The target was a Rieske domain-containing protein from Bacillaceae.

Target sequence: MPVQAVKINLGKVRDFTKGTGTKVDLLKLSIAVFRLSDGTFRAIHNRCPRGEELVNGVVLKEYLFCEYHDCEIHLSNGKVEAGNEVVETFLVEVDKGFVYLTLE

Starting minibinder sequence: EVYVFAPAEMPELYELLRQIFRLLGLPLRFIDAPLPKSAEEAARKAREFVKEHGKMAAYLPNDGIEGNVVTIYLADENGAIFFILVEHN

Predicted starting complex, target first:
């Protein structure tokens, strides 16, 4: 019975404030989950290439402005605007009022 | 290490759980036990185990196994509950 996907319930959609990040420390993973102003969700590894946490950055549309290094990260693909670095992204979905994170 | 509670007479479930916890990156240790009857019981038992033993625990409710979907209630060492939904072939 091969496993296709592991989905983790992160909680109710209403518990995620628009325009903010929520830190999810899942076991050995540190993930920042952002609810955008349009209500959609993005999830990234909660560390920039310089090792600083990203969860408290400023969110504008699909971009995250890093608190510590004046950097700009595209939340859909993890690309750091001023370089060639990429922050790992994770699939996050809403189903029946709950937010799910997919791991592979 | 996570203590995973499931009946030893269900070897296909044991194999599935090994795959799941490999994907989660969590070493597992099986404890032979019946499946809780409900999601509420699974979550409660997981929290109680962590409270008593300080170790992570996972329970699967009997009513959370439907077709190719399995649900797992995992309590971390602080007692926080993660509801994990797994789709398999």
């Amino acid at each position: 019975m091969p496993v296709q996907a592991v989905k983790i319930n992160l909680g109710k959609v209403r518990d995620f404030t628009k325009g903010t990040g929520t830190k999810v420390d899942l076991l050995k993973l540190s993930i920042a989950v952002f609810r955008l102003s349009d209500g959609t969700f993005r999830a990234i590894h909660n560390r920039c290439p310089r090792g600083e946490e990203l969860v408290n950055g400023v969110v504008l549309k699909e971009y995250l402005f890093c608190e510590y290094h004046d950097c700009e990260i595209h939340l859909s693909n993890g690309k750091v605007e001023a370089g060639n670095e990429v922050v790992e992204t994770f699939l996050v979905e809403v189903d029946k009022g709950f937010v799910y994170l997919t791991l592979e | 290490e996570v203590y995973v509670f499931a009946p030893a007479e269900m070897p296909e479930l044991y194999e599935l759980l090994r795959q799941i916890f490999r994907l989660l990156g969590l070493p597992l240790r099986f404890i032979d036990a019946p499946l809780p009857k409900s999601a509420e019981e699974a979550a409660r038992k997981a929290r109680e185990f962590v409270k008593e033993h300080g170790k992570m625990a996972a329970y699967l409710p009997n009513d959370g196994i439907e077709g190719n979907v399995v649900t797992i209630y995992l309590a971390d060492e602080n007692g926080a509950i993660f509801f994990i939904l797994v789709e398999h072939n």

Every structure and every effect on binding described here was predicted by computer, not measured.

## Step 1: L26R/L85V

The bottom line on L26R/L85V was that predicted binding stayed about the same, so the starting design remained the reference, the best design so far. Binder R26 rested against target L27 as the leucine had, and V85 kept the backbone hydrogen bond to target K7, which needs no particular side chain. Binder L24 gained contact with target L27, while binder L23, F83 and I84 stopped packing against target V3, Y100 and I8, respectively.

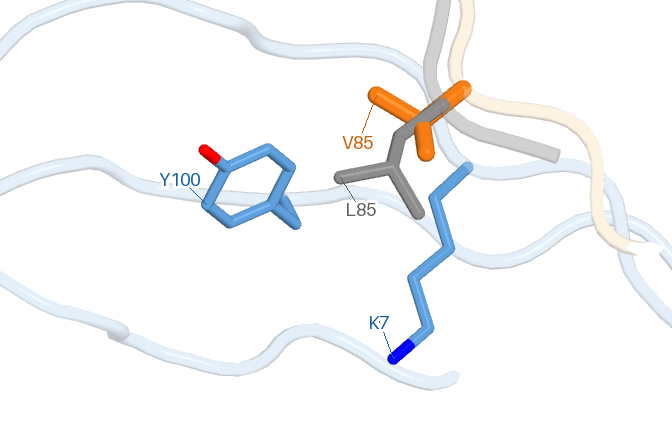
L85V near target K7 and Y100, with the old side chain in gray, the new one in orange and target residues in blue. Each close-up shows one of several predicted models, with close polar atoms joined by dashes; only those that persist from model to model count as bonds in the text.

## Step 2: E12K/L85D

Against the reference, the predicted outcome for E12K/L85D was a loss. Binder E12 had made no steady contact, whereas L85 had paired with the backbone of target K7. The variant could not be placed reliably on the target. Aspartate, charged and poorly suited to strands, was the likelier cause, though the replacements were not separated.

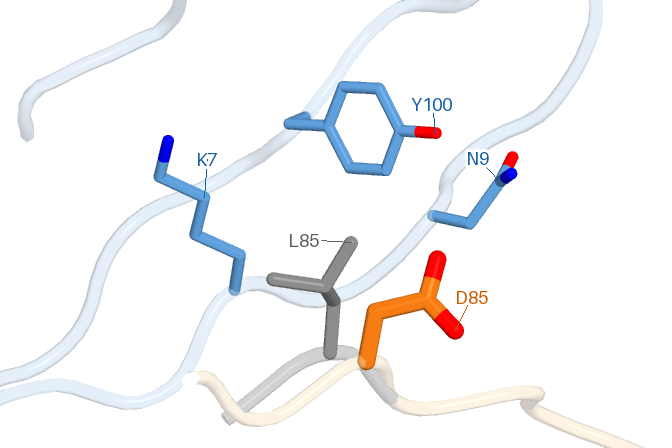
L85D with target K7, N9 and Y100.

## Step 3: L23K

Following L23K, the complex showed essentially unchanged predicted binding, and the replacement was not kept. In the binder's first helix, lysine lay against target V3 and V6 just as leucine had. Its long hydrocarbon stem probably supplied a similar nonpolar surface.

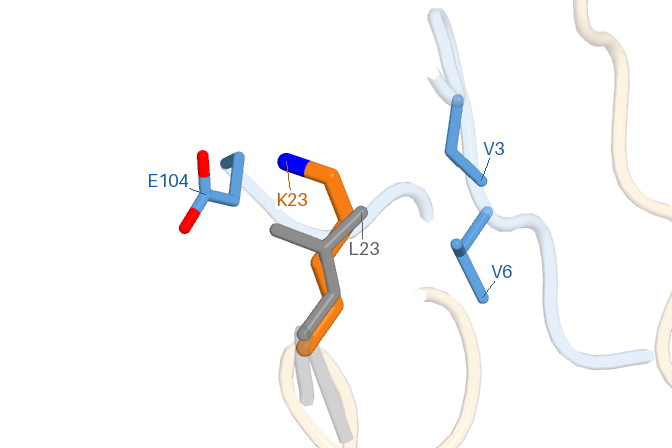
L23K with target V3, V6 and E104.

## Step 4: E12F/L24V

The verdict on E12F/L24V was poorer predicted binding. Binder E12 had lacked a steady partner, and L24 had only grazed target V6, I8 and L103, yet the variant had no dependable binding arrangement. Those light contacts did not explain the loss, although valine's low preference for helices may have contributed.

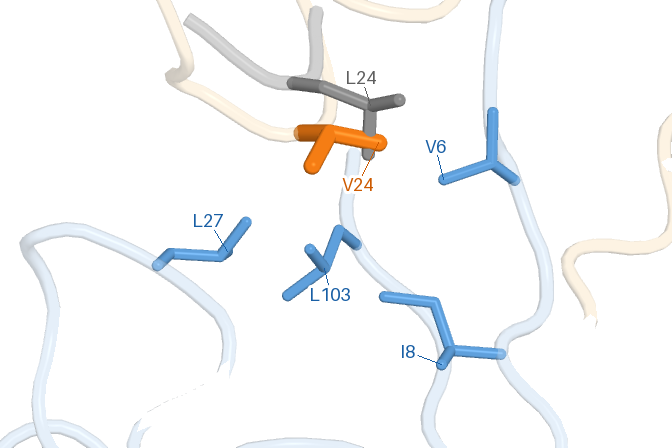
L24V with target V6, I8, L27 and L103.

## Step 5: L24N/L85D

Compared with the reference, L24N/L85D gave a large loss in computed binding. The binder's position on the target became uncertain, leaving no new contacts to interpret. A polar asparagine where leucine had brushed target V6, I8 and L103 could have been costly, as could an aspartate in the strand that had paired with target K7.

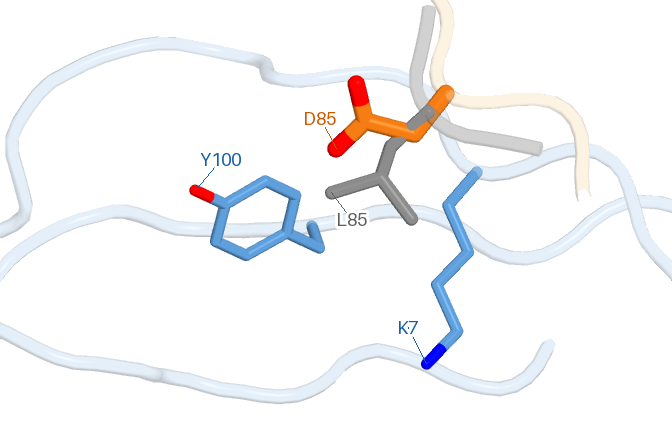
L85D with target K7 and Y100.

## Step 6: Q19W/V86M

After Q19W/V86M, the complex showed severely impaired predicted binding. Binder Q19 had hydrogen-bonded to the backbone of target V3, and binder V86 had nestled against V3 and V6. No trustworthy placement emerged for the variant. Tryptophan cannot reproduce glutamine's amide, and methionine is longer and more flexible than valine, so either might have spoiled the fit around V3.

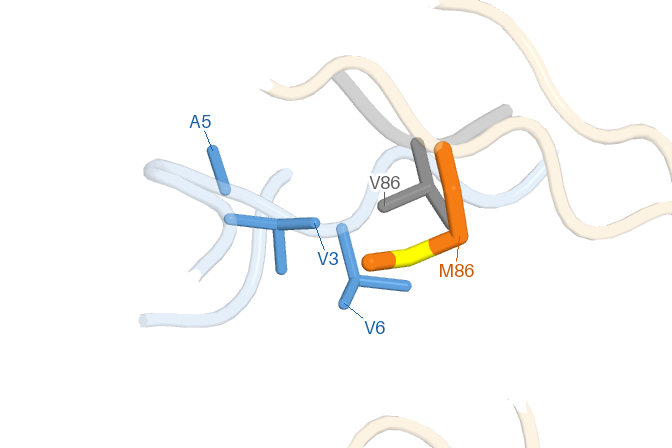
V86M with target V3, A5 and V6.

## Step 7: I84H

For I84H, the bottom line was weaker predicted binding. Isoleucine in the binder's fifth strand had packed against target I8, and with histidine there the binder had no well-defined position on the target. A flat, polar ring was presumably a poor substitute for a branched aliphatic side chain at this nonpolar spot.

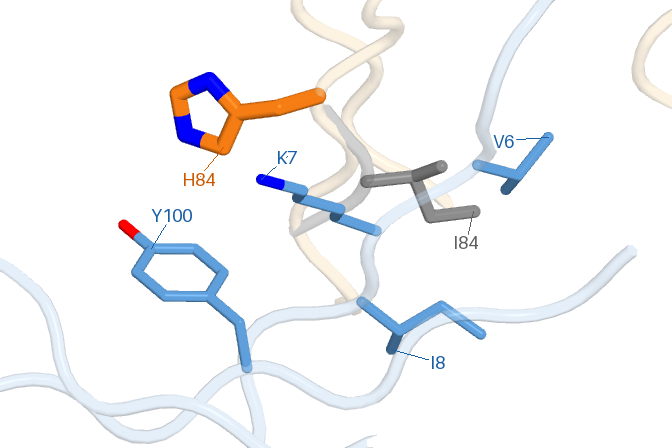
I84H, with the variant laid onto the earlier design's pose, beside target V6, K7, I8 and Y100.

## Step 8: I20V

The predicted outcome for I20V, set against the reference, was a large gain, and this variant became the new reference. Binder I20 had touched target V3, whereas the smaller valine met V6. Binder L74 now reached target L27, and binder E87 packed against target A5 and formed a salt bridge with K7. Binder L23 lost its packing with target V3, as did binder F82 and I84 with target I8. Such widespread changes suggested that trimming one carbon let the binder settle differently on the target.

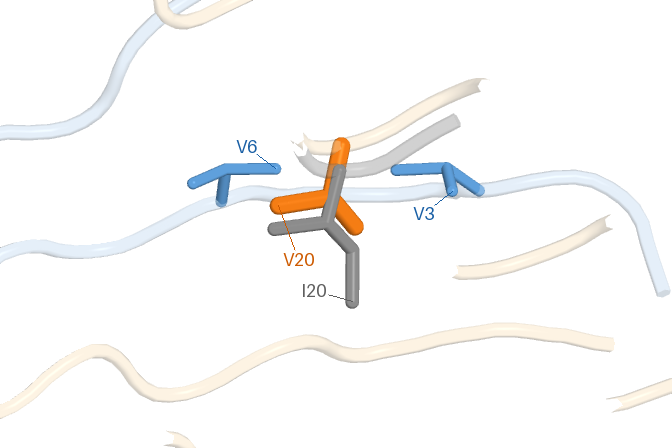
I20V with target V3 and V6.

## Step 9: I84S

Following I84S, modelled binding was greatly impaired. In the reference, binder I84 had only skimmed target V6, K7 and I8. Serine made a backbone hydrogen bond to K7, but binder E87 lost both its contact with target A5 and its salt bridge. Isoleucine may have helped hold the strand in shape, a role that light direct contact would not reveal.

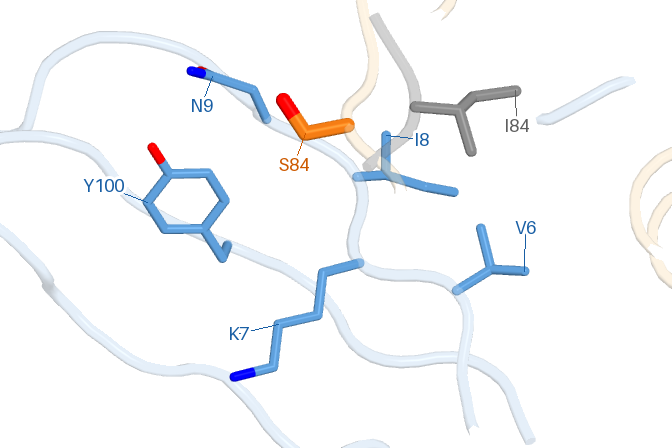
I84S with target V6, K7, I8, N9 and Y100.

## Step 10: F82R/I84W

The verdict on F82R/I84W was much poorer predicted binding. Binder F82 had covered target L26 and L27, while arginine merely grazed target D25. W84 pressed against target V6 and I8, but the backbone bond between binder F83 and target N9 disappeared, along with the packing of binder L74 and E87 against target L27 and A5. Uncovering the leucines and crowding the paired strands were both plausible causes.

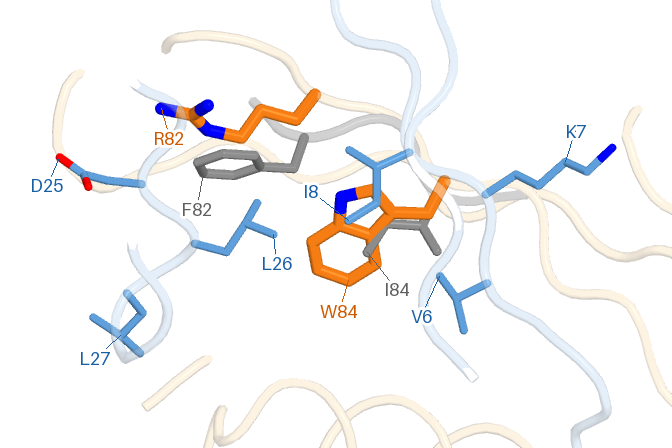
F82R/I84W with target V6, K7, I8, D25, L26 and L27.

## Step 11: L16F/L26I

Relative to the reference, L16F/L26I produced a large loss in predicted binding. Both binder positions kept their partners, target M1 and V3 for F16 and target L27 for I26. However, binder Q19 lost its hydrogen bond to the M1 backbone, and binder V20 and L74 lost their packing with target V6 and L27. New packing by binder L23, L85 and V86 apparently did not compensate. The altered shapes may have shifted the helix, but neither replacement was tested alone.

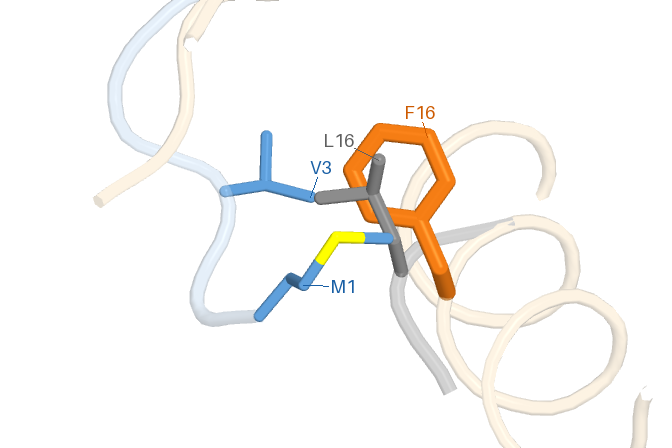
L16F with target M1 and V3.

## Step 12: E12W/Q19V

With E12W/Q19V, the complex showed impaired binding in the prediction. Binder W12 made fuller contact with target M1 than glutamate had, and V19 still touched target V3. Valine, however, could not make glutamine's side-chain hydrogen bonds to the backbone of M1 and V3. Binder L16 also lost its packing against both residues, and the E87 salt bridge to target K7 broke. The glutamine may have been anchoring this end of the target.

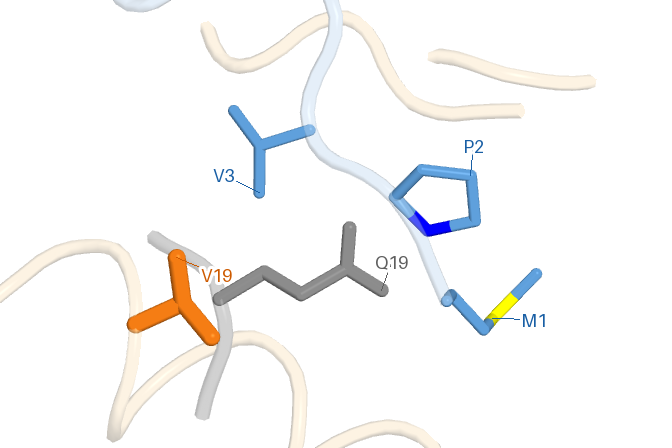
Q19V with target M1, P2 and V3.

## Step 13: L85E

L85E came down to poorer predicted binding. The backbone bond to target K7 survived, but binder E87 lost its salt bridge to that lysine and its contact with target A5. Together with the aspartate-containing variants and the tolerated valine, this suggested that position 85 preferred a nonpolar side chain to an acidic one.

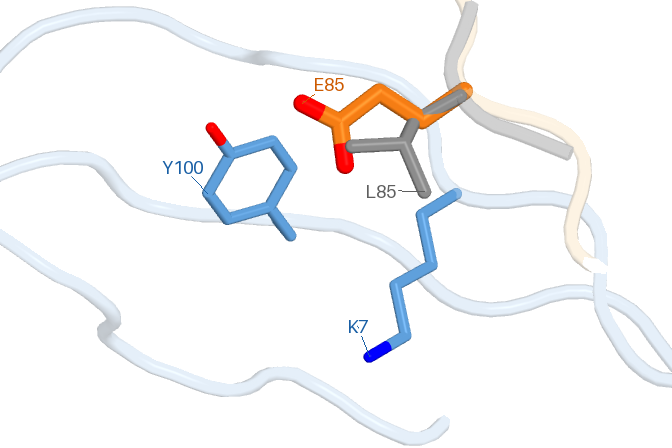
L85E with target K7 and Y100.

## Step 14: F82Y/F83E

Judged against the reference, F82Y/F83E was a gain in predicted binding, and both replacements were carried forward. Tyrosine preserved the packing against target L26 and L27. Binder E83 kept the backbone bond to target N9 and added a hydrogen bond to that residue, replacing phenylalanine's packing against N9 and Y100. Binder L85 now met Y100 instead. A polar partner for asparagine was a plausible benefit, although the credit could not be divided.

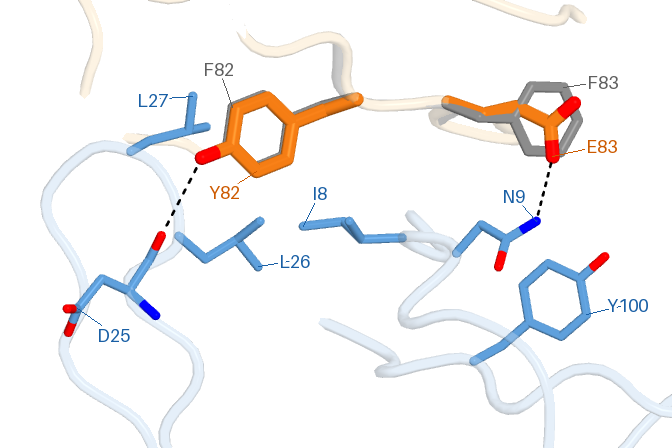
F82Y/F83E with target I8, N9, D25, L26, L27 and Y100.

## Step 15: A80K/Y82I

Following A80K/Y82I, the complex showed improved predicted binding, and the variant became the reference. Binder A80 had made no steady contact, whereas lysine lightly touched target D25, perhaps with some charge attraction. I82 still lay against target L26 and L27, so this contact needed no aromatic ring. Binder E12 also gained packing with target M1. Either replacement, or both, could have produced the improvement.

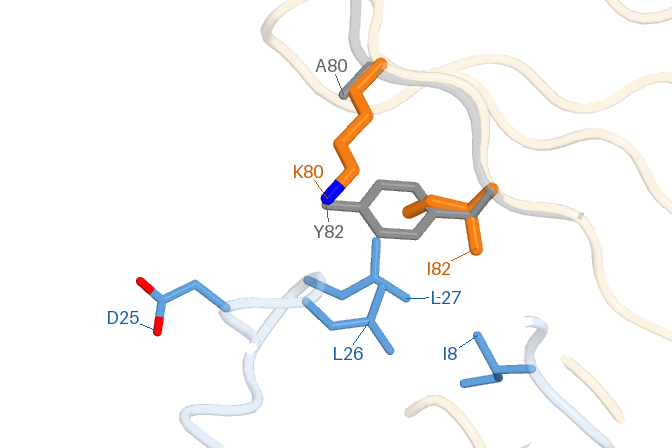
A80K/Y82I with target I8, D25, L26 and L27.

## Step 16: I84W

The bottom line on I84W alone was much weaker predicted binding, and the reference stood. Where isoleucine had only brushed the target, tryptophan packed against its V6, I8 and L27, while binder E87 lost its packing with target A5. The bulky ring probably disturbed the seating of the strand despite adding contact. It might also have accounted for the loss in step 10, leaving the effect of F82R unresolved.

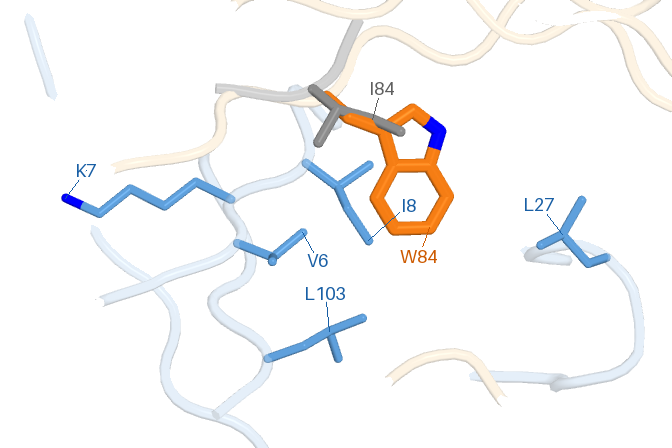
I84W with target V6, K7, I8, L27 and L103.

## What the predictions favored

The best design carried I20V/A80K/F82I/F83E and was predicted to bind far better than the start, with a confidently modelled interface.

Final sequence: EVYVFAPAEMPELYELLRQVFRLLGLPLRFIDAPLPKSAEEAARKAREFVKEHGKMAAYLPNDGIEGNVVTIYLADENGKIIEILVEHN

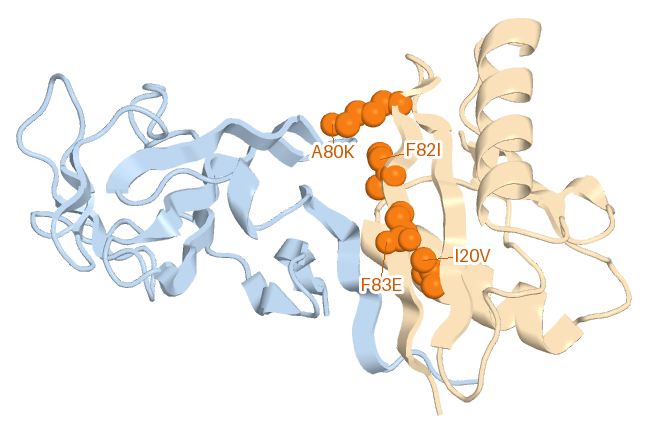
The whole final complex, with the target in pale blue, the binder in pale orange and the side chains that differ from the start as orange spheres.

The predictions favored a binder strand paired along the target's N-terminal stretch, with backbone bonds from binder E83 to target N9, L85 to K7, and E87 to Q4 and A5, continued by loop residue N89 to P2. Along that strand, the best design offered a hydrophobic residue at 82 for target L26 and L27, a hydrogen-bonding one at 83 for N9, a nonpolar one at 85 for Y100, and glutamate at 87 for K7. Lysine at 80 sat near target D25, though it, I82 and E83 were tested only in paired replacements.

On the binder's helix, valine at 20, facing target V6, gave the clearest predicted benefit. Glutamine at 19 bonded to the backbone of target M1 and V3, binder L16 met M1, and position 23 accepted leucine or lysine. Outside the helix, binder L26 and L74 added nonpolar contact with target L27.

The predictions disfavored glutamate at binder position 85 and any of histidine, serine or tryptophan in place of I84. Less certainly, because they came in pairs, they also argued against aspartate at 85, replacing Q19 or L24, and the shape changes L16F, L26I and V86M.